The target was an EthD domain-containing protein from Nocardioides. Its binding site combined an alanine-rich helical surface with neighbouring loops and strands, the strands contributing several phenylalanines.

Target sequence: MFTVTFVLHEKSGSDRSEALQYWRTTHADVVRRVPGVAHYVQQHALGAPEGEPPFLGVASLSFADEAAFGVAAGSEEFAAAVADVANFADADRLPTAFTEDVVIVG

The starting design, an 89-residue minibinder: SEVEVEVEESEDDEGNVYIRVRFRRRRGEREVERRFTFYAKKNATARRFAKTLRRFLRRAVEDEDEESIEKALVYMRFADKVFEYFANQ

Backbone model:
């Protein structure tokens, strides 16, 4: 599978609990409209060994192959999902990578 | 406010795809102009994405509303990253 992975960061002055709630509900509904998503996973940062978590969380969207990603990435639904990030996270700090899952222990 | 977007797609003799976007926004007496040039090596994924991006931007211009324009600007930053990745494939 071809995966796009985003690291999300908190907006300055925002309520973390409200941001996570928006992400799991409103934003998740926006992402559901993206064509061809085989898997969508949100990893919410619950804490850190020391201090505050260094990010809000990690989002992963997986597609059957690179071509399926290309179709999705060019869609209005995907554009809307990217634009919606600003409603709960820092859109100027959104590290992005293309990844694949390597499952060692299921 | 008034918004103009021009999108051009071209292909060179080696099959490399270029997308040029000229964006101009006027609010009152203030005008902002931005230009983007995206480059992708020819392959099925790059061409599909370029074609779809062109359609999305043209529709945003035709709608001429602030929300559609702001979405397009956010999306163009993401698209730049995607083209950069595929340019190196």
């Amino acid at each position: 599978m071809f995966t796009v992975t985003f690291v999300l960061h908190e907006k300055s002055g925002s309520d973390r609990s409200e941001a996570l709630q928006y992400w799991r509900t409103t934003h998740a509904d926006v992402v559901r409209r993206v064509p061809g998503v085989a898997h969508y996973v949100q990893q919410h940062a619950l804490g850190a060994p020391e201090g505050e978590p260094p990010f809000l969380g990690v989002a992963s969207l997986s597609f059957a192959d690179e071509a399926a990603f290309g179709v999705a990435a060019g869609s209005e639904e995907f554009a809307a999902a990217v634009a919606d990030v600003a409603n709960f996270a820092d859109a100027d700090r959104l590290p992005t990578a293309f990844t694949e899952d390597v499952v060692i222990v299921g | 406010s008034e918004v103009e977007v021009e999108v051009e797609e071209s292909e060179d003799d080696e099959g490399n795809v270029y997308i040029r976007v000229r964006f101009r926004r006027r609010r009152g007496e203030r005008e902002v102009e931005r230009r983007f040039t995206f480059y992708a090596k020819k392959n099925a994924t790059a061409r599909r994405f370029a074609k779809t991006l062109r359609r999305f931007l043209r529709r945003a211009v035709e709608d001429e509303d602030e929300e559609s324009i702001e979405k397009a600007l956010v999306y163009m930053r993401f698209a730049d990253k995607v083209f950069e990745y595929f340019a190196n494939q």

The binder met the site with two helices. The first lay along target Val71 to Ala79, while the second reached target Phe2, Phe6, Phe69 and Phe98, among others. All structures and binding effects here were computed, not measured, so they may be mistaken.

The first mutant was p.Thr52Asp/p.Val74Ala. In the binder's first helix, Thr52 had rested on target Gly74, and in its second, Val74 had touched target Val82 and Ala83. The result was a predicted loss, with no reliable placement of the binder. A carboxylate near the target backbone or reduced hydrophobic packing could each have been responsible.

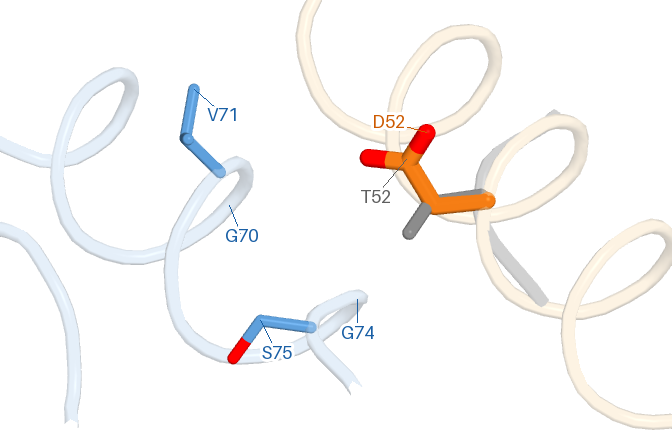
Binder p.Thr52Asp beside target Gly70, Val71, Gly74 and Ser75, with the old side chain gray, the new one orange and target residues blue. Dashes in these pictures mark polar contacts in a single prediction; a bond that most other predictions lack is treated as absent in the text.

Next, p.Phe56Glu replaced a first-helix ring that had covered target Ala79. A loss was predicted, and the binding arrangement became uncertain. A charged glutamate was probably a poor partner for alanine's methyl group, and nearby target Glu76 may have repelled it.

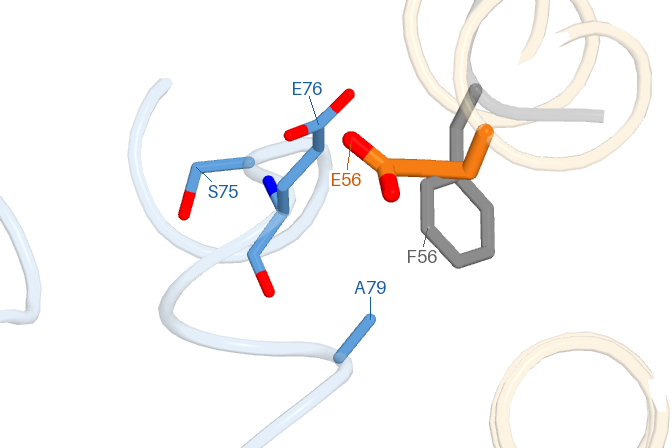
Binder p.Phe56Glu, laid onto the earlier design's pose, near target Ser75, Glu76 and Ala79.

Two second-helix rings changed in p.Phe78Met/p.Phe86Met. Binder Phe78 had sat against target Phe6, Phe78 and Val82, and binder Phe86 against target Glu66 and Phe69. The predicted loss was large, leaving no trustworthy complex to inspect. Methionine is hydrophobic but flexible, and may have packed less well than a rigid ring at either position.

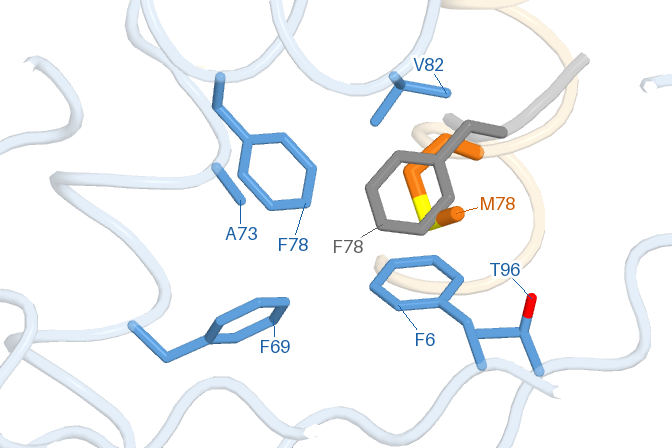
Binder p.Phe78Met among target Phe6, Phe69, Phe78 and Val82.

With p.Thr52Arg, the small binder residue over target Gly74 became long and positively charged. This gave a predicted loss and no dependable pose. Glycine lets a neighbouring helix approach closely, so compact threonine plausibly suited the spot better.

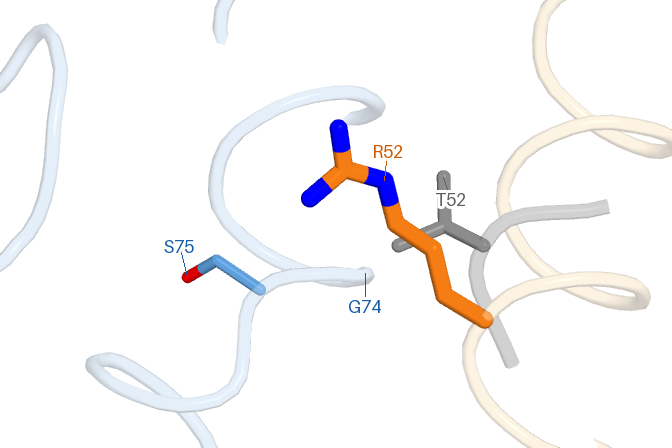
Binder p.Thr52Arg next to target Gly74 and Ser75.

The mutant p.Phe23Tyr/p.Phe49Leu altered binder Phe23, a second-strand residue without steady target contact, and binder Phe49, which had lain on target Ala73 and Gly74 from the first helix. It brought a predicted gain, and both changes were carried forward. Leucine kept those contacts, tyrosine stayed out of the interface, and binder Thr45 now reached target Gly70. The smaller leucine may have let the helix settle, although its effect was not separated from the tyrosine's.

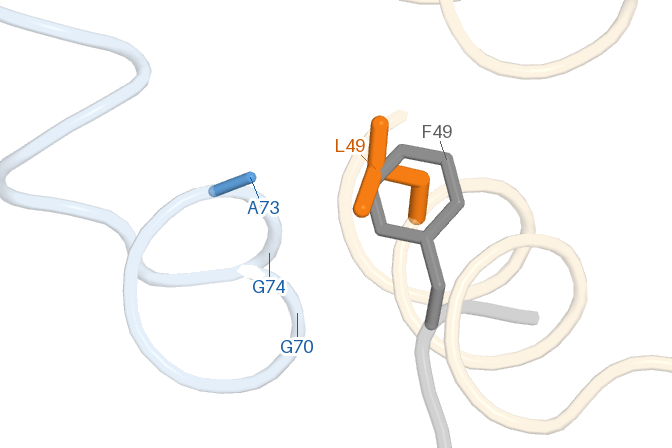
Binder p.Phe49Leu with target Gly70, Ala73 and Gly74.

On that background, p.Lys71Ala shortened a second-helix lysine that had leaned on target Ala83. Predicted binding was about the same, and the change was not kept. Alanine only grazed its target neighbour, suggesting that the lysine's packing contributed little at this stage.

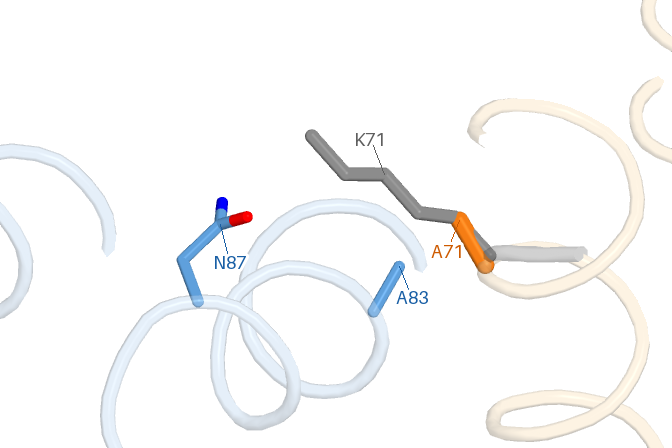
Binder p.Lys71Ala facing target Ala83 and Asn87.

In p.Thr45Val/p.Arg48Trp, the original first-helix residues had touched target Gly70 and Val71, respectively. A large predicted loss followed, and the binder could not be placed with confidence. The bulky indole may have fitted poorly where a flexible arginine had lain, or the threonine hydroxyl may have mattered.

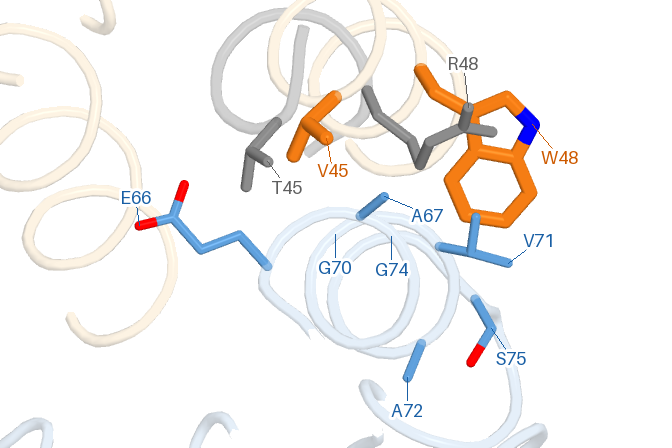
Binder p.Thr45Val/p.Arg48Trp near target Glu66, Gly70, Val71 and Gly74.

Leucines went into the second helix in p.Phe78Leu/p.Phe86Leu. Binder Phe78 had been contacting target Phe6, Phe69, Phe78 and Val82, while binder Phe86 met target Glu66 and Phe69. This was a large predicted loss, without a credible bound structure. As with the methionines, hydrophobicity alone seemed insufficient, and at least one ring probably supplied a shape that neither replacement matched.

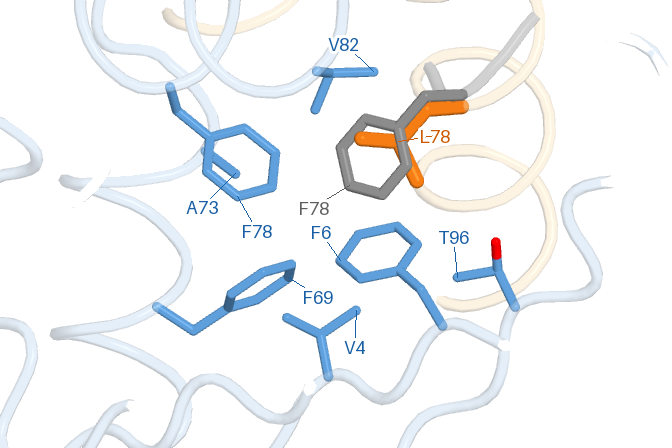
Binder p.Phe78Leu surrounded by target Val4, Phe6, Phe69, Phe78 and Val82.

Then p.Tyr18Asp/p.Phe78Val changed binder Tyr18, on the second strand with no lasting target contact, and the same binder Phe78 in its hydrophobic cluster. A predicted gain made this the best design so far, and both changes stayed. Valine still touched target Phe6, Phe78 and Val82, though not Phe69. Binder Tyr75 gained packing against target Phe78, and binder Tyr85 a hydrogen bond to target Glu66. The shorter side chain may have let its neighbours approach, though the aspartate could also have contributed. Since binder position 78 could do without a ring here, removing binder Phe86 became the stronger suspect in the earlier paired losses.

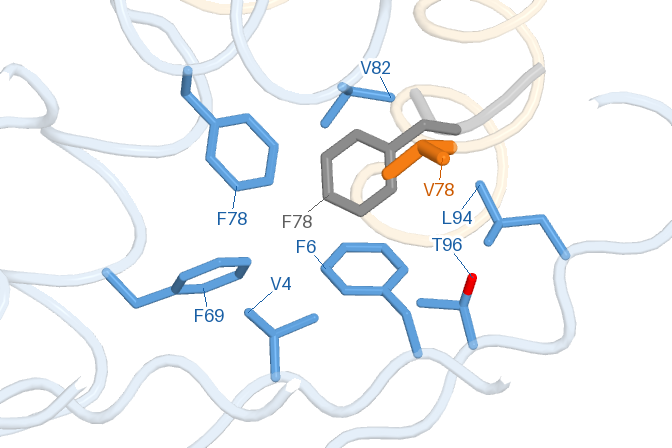
Binder p.Phe78Val among target Phe6, Phe69, Phe78, Val82 and Leu94.

The change p.Ala79Met enlarged a residue of the binder's second helix that had made no steady target contact. The prediction was a large loss. Methionine only brushed target Ala73 and Phe78, while binder Tyr75 and Val78 both lost target Phe78, and binder Arg48 lost target Val71. The extra bulk apparently disturbed the surrounding packing and offered little in return.

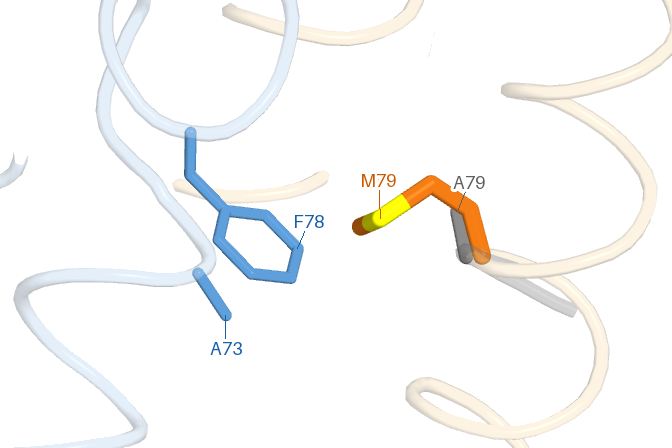
Binder p.Ala79Met beside target Ala73 and Phe78.

Two positive charges gave way to rings in p.Arg48Tyr/p.Lys71Tyr. Binder Arg48 had lain across target Val71 and Gly74, and binder Lys71 by now touched target Ala83 and Ala86 and hydrogen-bonded to Asn87. The mutant showed a large predicted loss and no convincing pose. Rigid rings may have been unable to follow the surface as the flexible chains had.

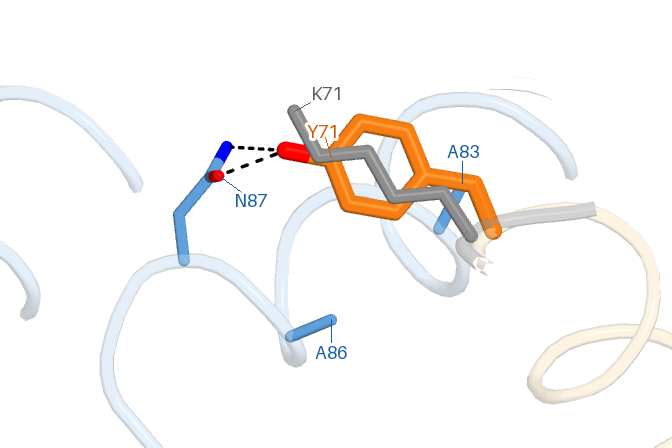
Binder p.Lys71Tyr with target Ala83, Ala86 and Asn87.

The same binder pair, with the same prior contacts, became aliphatic in p.Arg48Leu/p.Lys71Met. Here too the predicted loss was large and the placement unreliable. Both mutants removed two positive charges and the amine that bonded to target Asn87, so polar chemistry may have mattered as well as shape. Neither revealed which position was more sensitive.

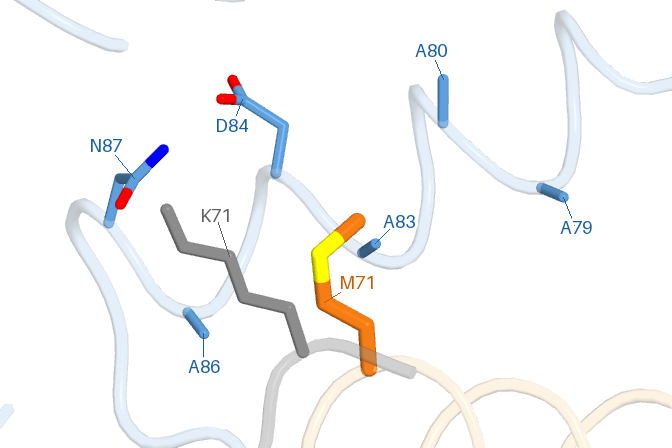
Binder p.Lys71Met, laid onto the earlier design's pose, near target Ala83, Asp84, Ala86 and Asn87.

In p.Arg25Gln/p.Thr45Val, binder Arg25 on the second strand had lacked a regular target partner, whereas binder Thr45 had touched target Gly70. The outcome was a large predicted loss, with the complex too uncertain to read. Valine resembles threonine in size but has no hydroxyl. Its presence in two losing mutants hinted that this group was useful, but both carried another change.

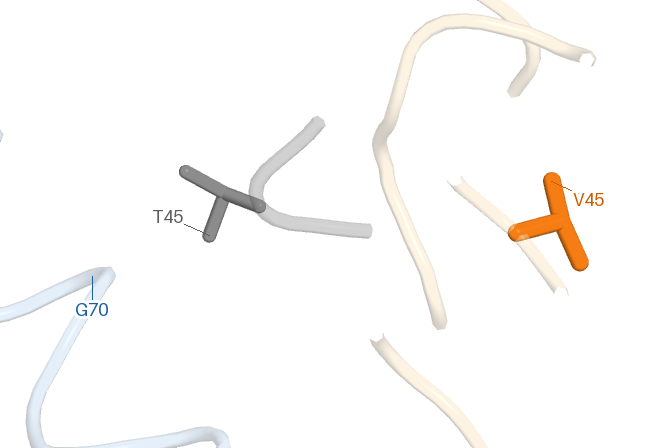
Binder p.Thr45Val, laid onto the earlier design's pose, beside target Gly70.

The mutant p.Thr52Arg/p.Met76Leu replaced binder Thr52, which now hydrogen-bonded to the backbone of target Gly74 and packed against Gly74 and Glu76, and binder Met76, a second-helix residue without steady target contact. It produced a large predicted loss. Arginine preserved the contacts with target Gly74 but not Glu76, and binder Lys81 lost its hydrogen bond to the target Leu94 backbone. Accommodating arginine may have shifted the binder, though the leucine could have played a part.

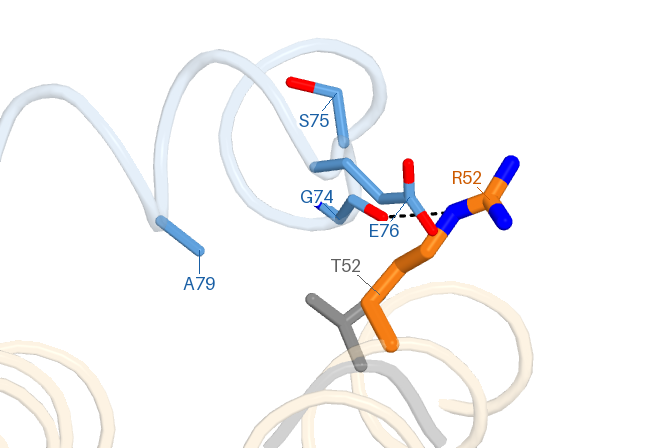
Binder p.Thr52Arg near target Gly74, Ser75, Glu76 and Ala79.

Both helices were altered by p.Leu49Pro/p.Tyr85Lys. Binder Leu49 had covered target Ala73 and Gly74, and binder Tyr85 had packed against target Phe2 and Phe98 while hydrogen-bonding to Glu66. A large loss was predicted, and no clear binding mode emerged. Proline tends to break helices and lysine lacks an aromatic face, so either could explain it.

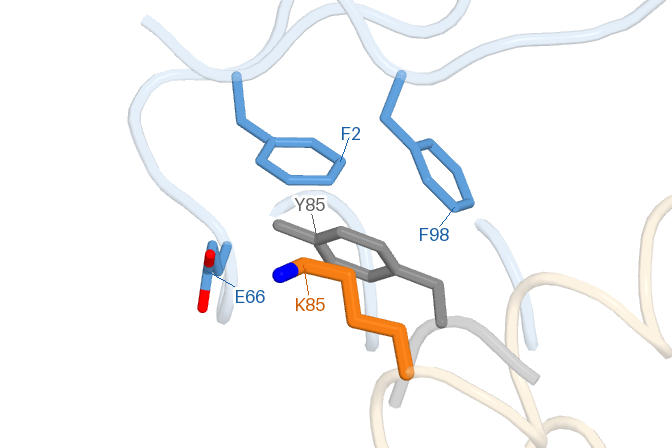
Binder p.Tyr85Lys with target Phe2, Glu66 and Phe98.

Next came p.Lys41Ser/p.Arg55Lys. Binder Lys41 had sat in a loop with no persistent target contact, while binder Arg55 in the first helix had packed against target Glu76 and formed a salt bridge with it. Predicted binding was essentially unchanged, so neither change was adopted. The new lysine reproduced both interactions, suggesting that either positive side chain could serve.

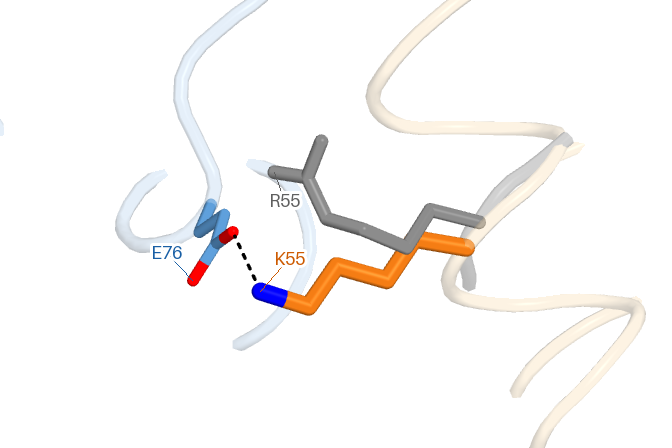
Binder p.Arg55Lys opposite target Glu76.

With p.Phe83Val, a second-helix ring that had no steady target contact became a small branched residue. The mutant gave a predicted gain and became the best design so far. Valine made no steady contact either, and binder Arg48 stopped touching target Gly74, so the contacts did not explain the gain.

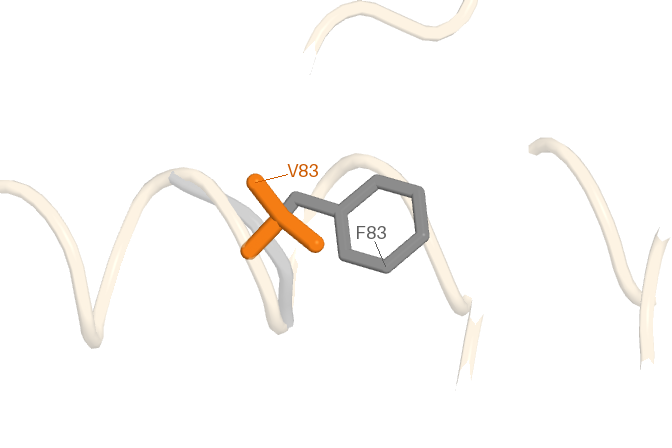
Binder p.Phe83Val, with no target residue close enough to be drawn.

Two hydrogen-bonding residues changed in p.Thr52Ser/p.Lys81Pro. Binder Thr52 had bonded to the target Gly74 backbone and touched Glu76, and binder Lys81 had bonded to target Thr96 and the Leu94 backbone. The predicted loss was large. Serine kept only packing on target Gly74, and proline made no lasting contact. The binder's first helix gained contacts with target Phe69, Gly70 and the Gly74 backbone, but binder Leu49 lost target Gly74, and binder Lys71 lost target Ala86 and Asn87. Missing hydrogen bonds and a proline-distorted helix were both plausible causes.

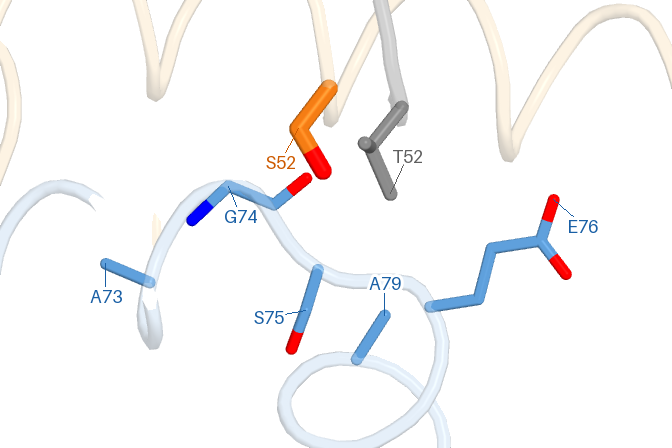
Binder p.Thr52Ser beside target Ala73, Gly74, Ser75 and Glu76.

The mutant p.Thr52Arg/p.Tyr75Val replaced that same threonine along with binder Tyr75, which had reached from the second helix to hydrogen-bond to the target Ala73 backbone and pack against target Phe78, Ala79 and Val82. It came out as a large predicted loss. Arginine kept the bond to target Gly74 and added a salt bridge to Glu76. Valine touched target Ala79, Val82 and Ala83, but missed Ala73 and Phe78. Binder Arg48, Leu49 and Phe56 also lost packing, so the new salt bridge apparently could not offset a poorer overall fit.

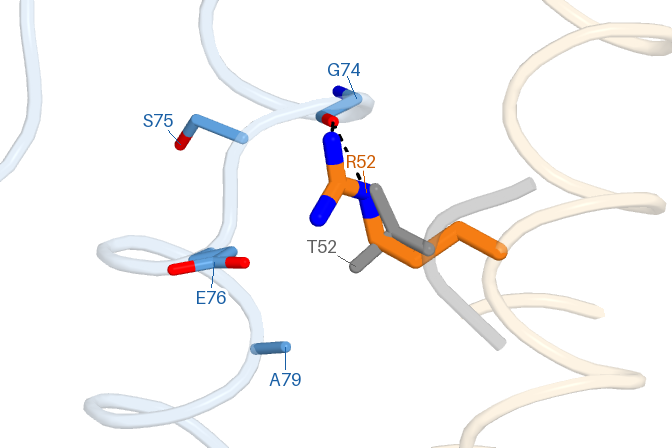
Binder p.Thr52Arg with target Gly74, Ser75, Glu76 and Ala79.

The best design overall was p.Tyr18Asp/p.Phe23Tyr/p.Phe49Leu/p.Phe78Val/p.Phe83Val, a large predicted gain over the start, with a confidently modelled interface.

Its sequence: SEVEVEVEESEDDEGNVDIRVRYRRRRGEREVERRFTFYAKKNATARRLAKTLRRFLRRAVEDEDEESIEKALVYMRVADKVVEYFANQ

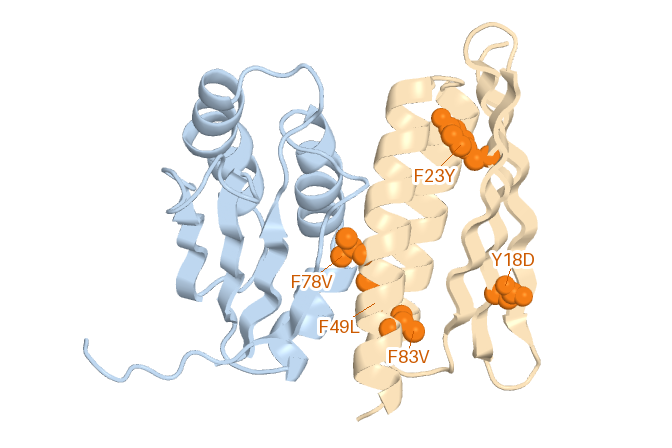
The whole final complex, with the target pale blue, the binder pale orange and side chains that differ from the start as orange spheres.

For this target, the predictions favored a close hydrophobic fit supported by polar contacts. On the binder's first helix, that meant Thr45, Leu49 and Thr52 against target Gly70, Ala73 and Gly74, with binder Thr52 supplying a hydrogen bond to the backbone. Binder Phe56 covered target Ala79 and Ala83, and positive residues at binder positions 55 and 59 paired with target Glu76.

On the second helix, the favored binder placed a compact Val78 against target Phe6, Phe78 and Val82, kept its own Val74 and Val82 for packing, and retained rings at 75, 85 and 86. Long, positive side chains completed the interface: binder Arg48 lay on target Val71, while binder Lys71, Arg77 and Lys81 reached target Asn87, Asp92, and Leu94 with Thr96, respectively.

The clearest things to avoid, from predictions on single changes, were arginine at binder position 52, glutamate at 56 and methionine in place of the small alanine at 79. Paired changes argued less directly against prolines in the helices, uncharged replacements at both 48 and 71, and giving up binder Thr45, Tyr75, Tyr85 or Phe86.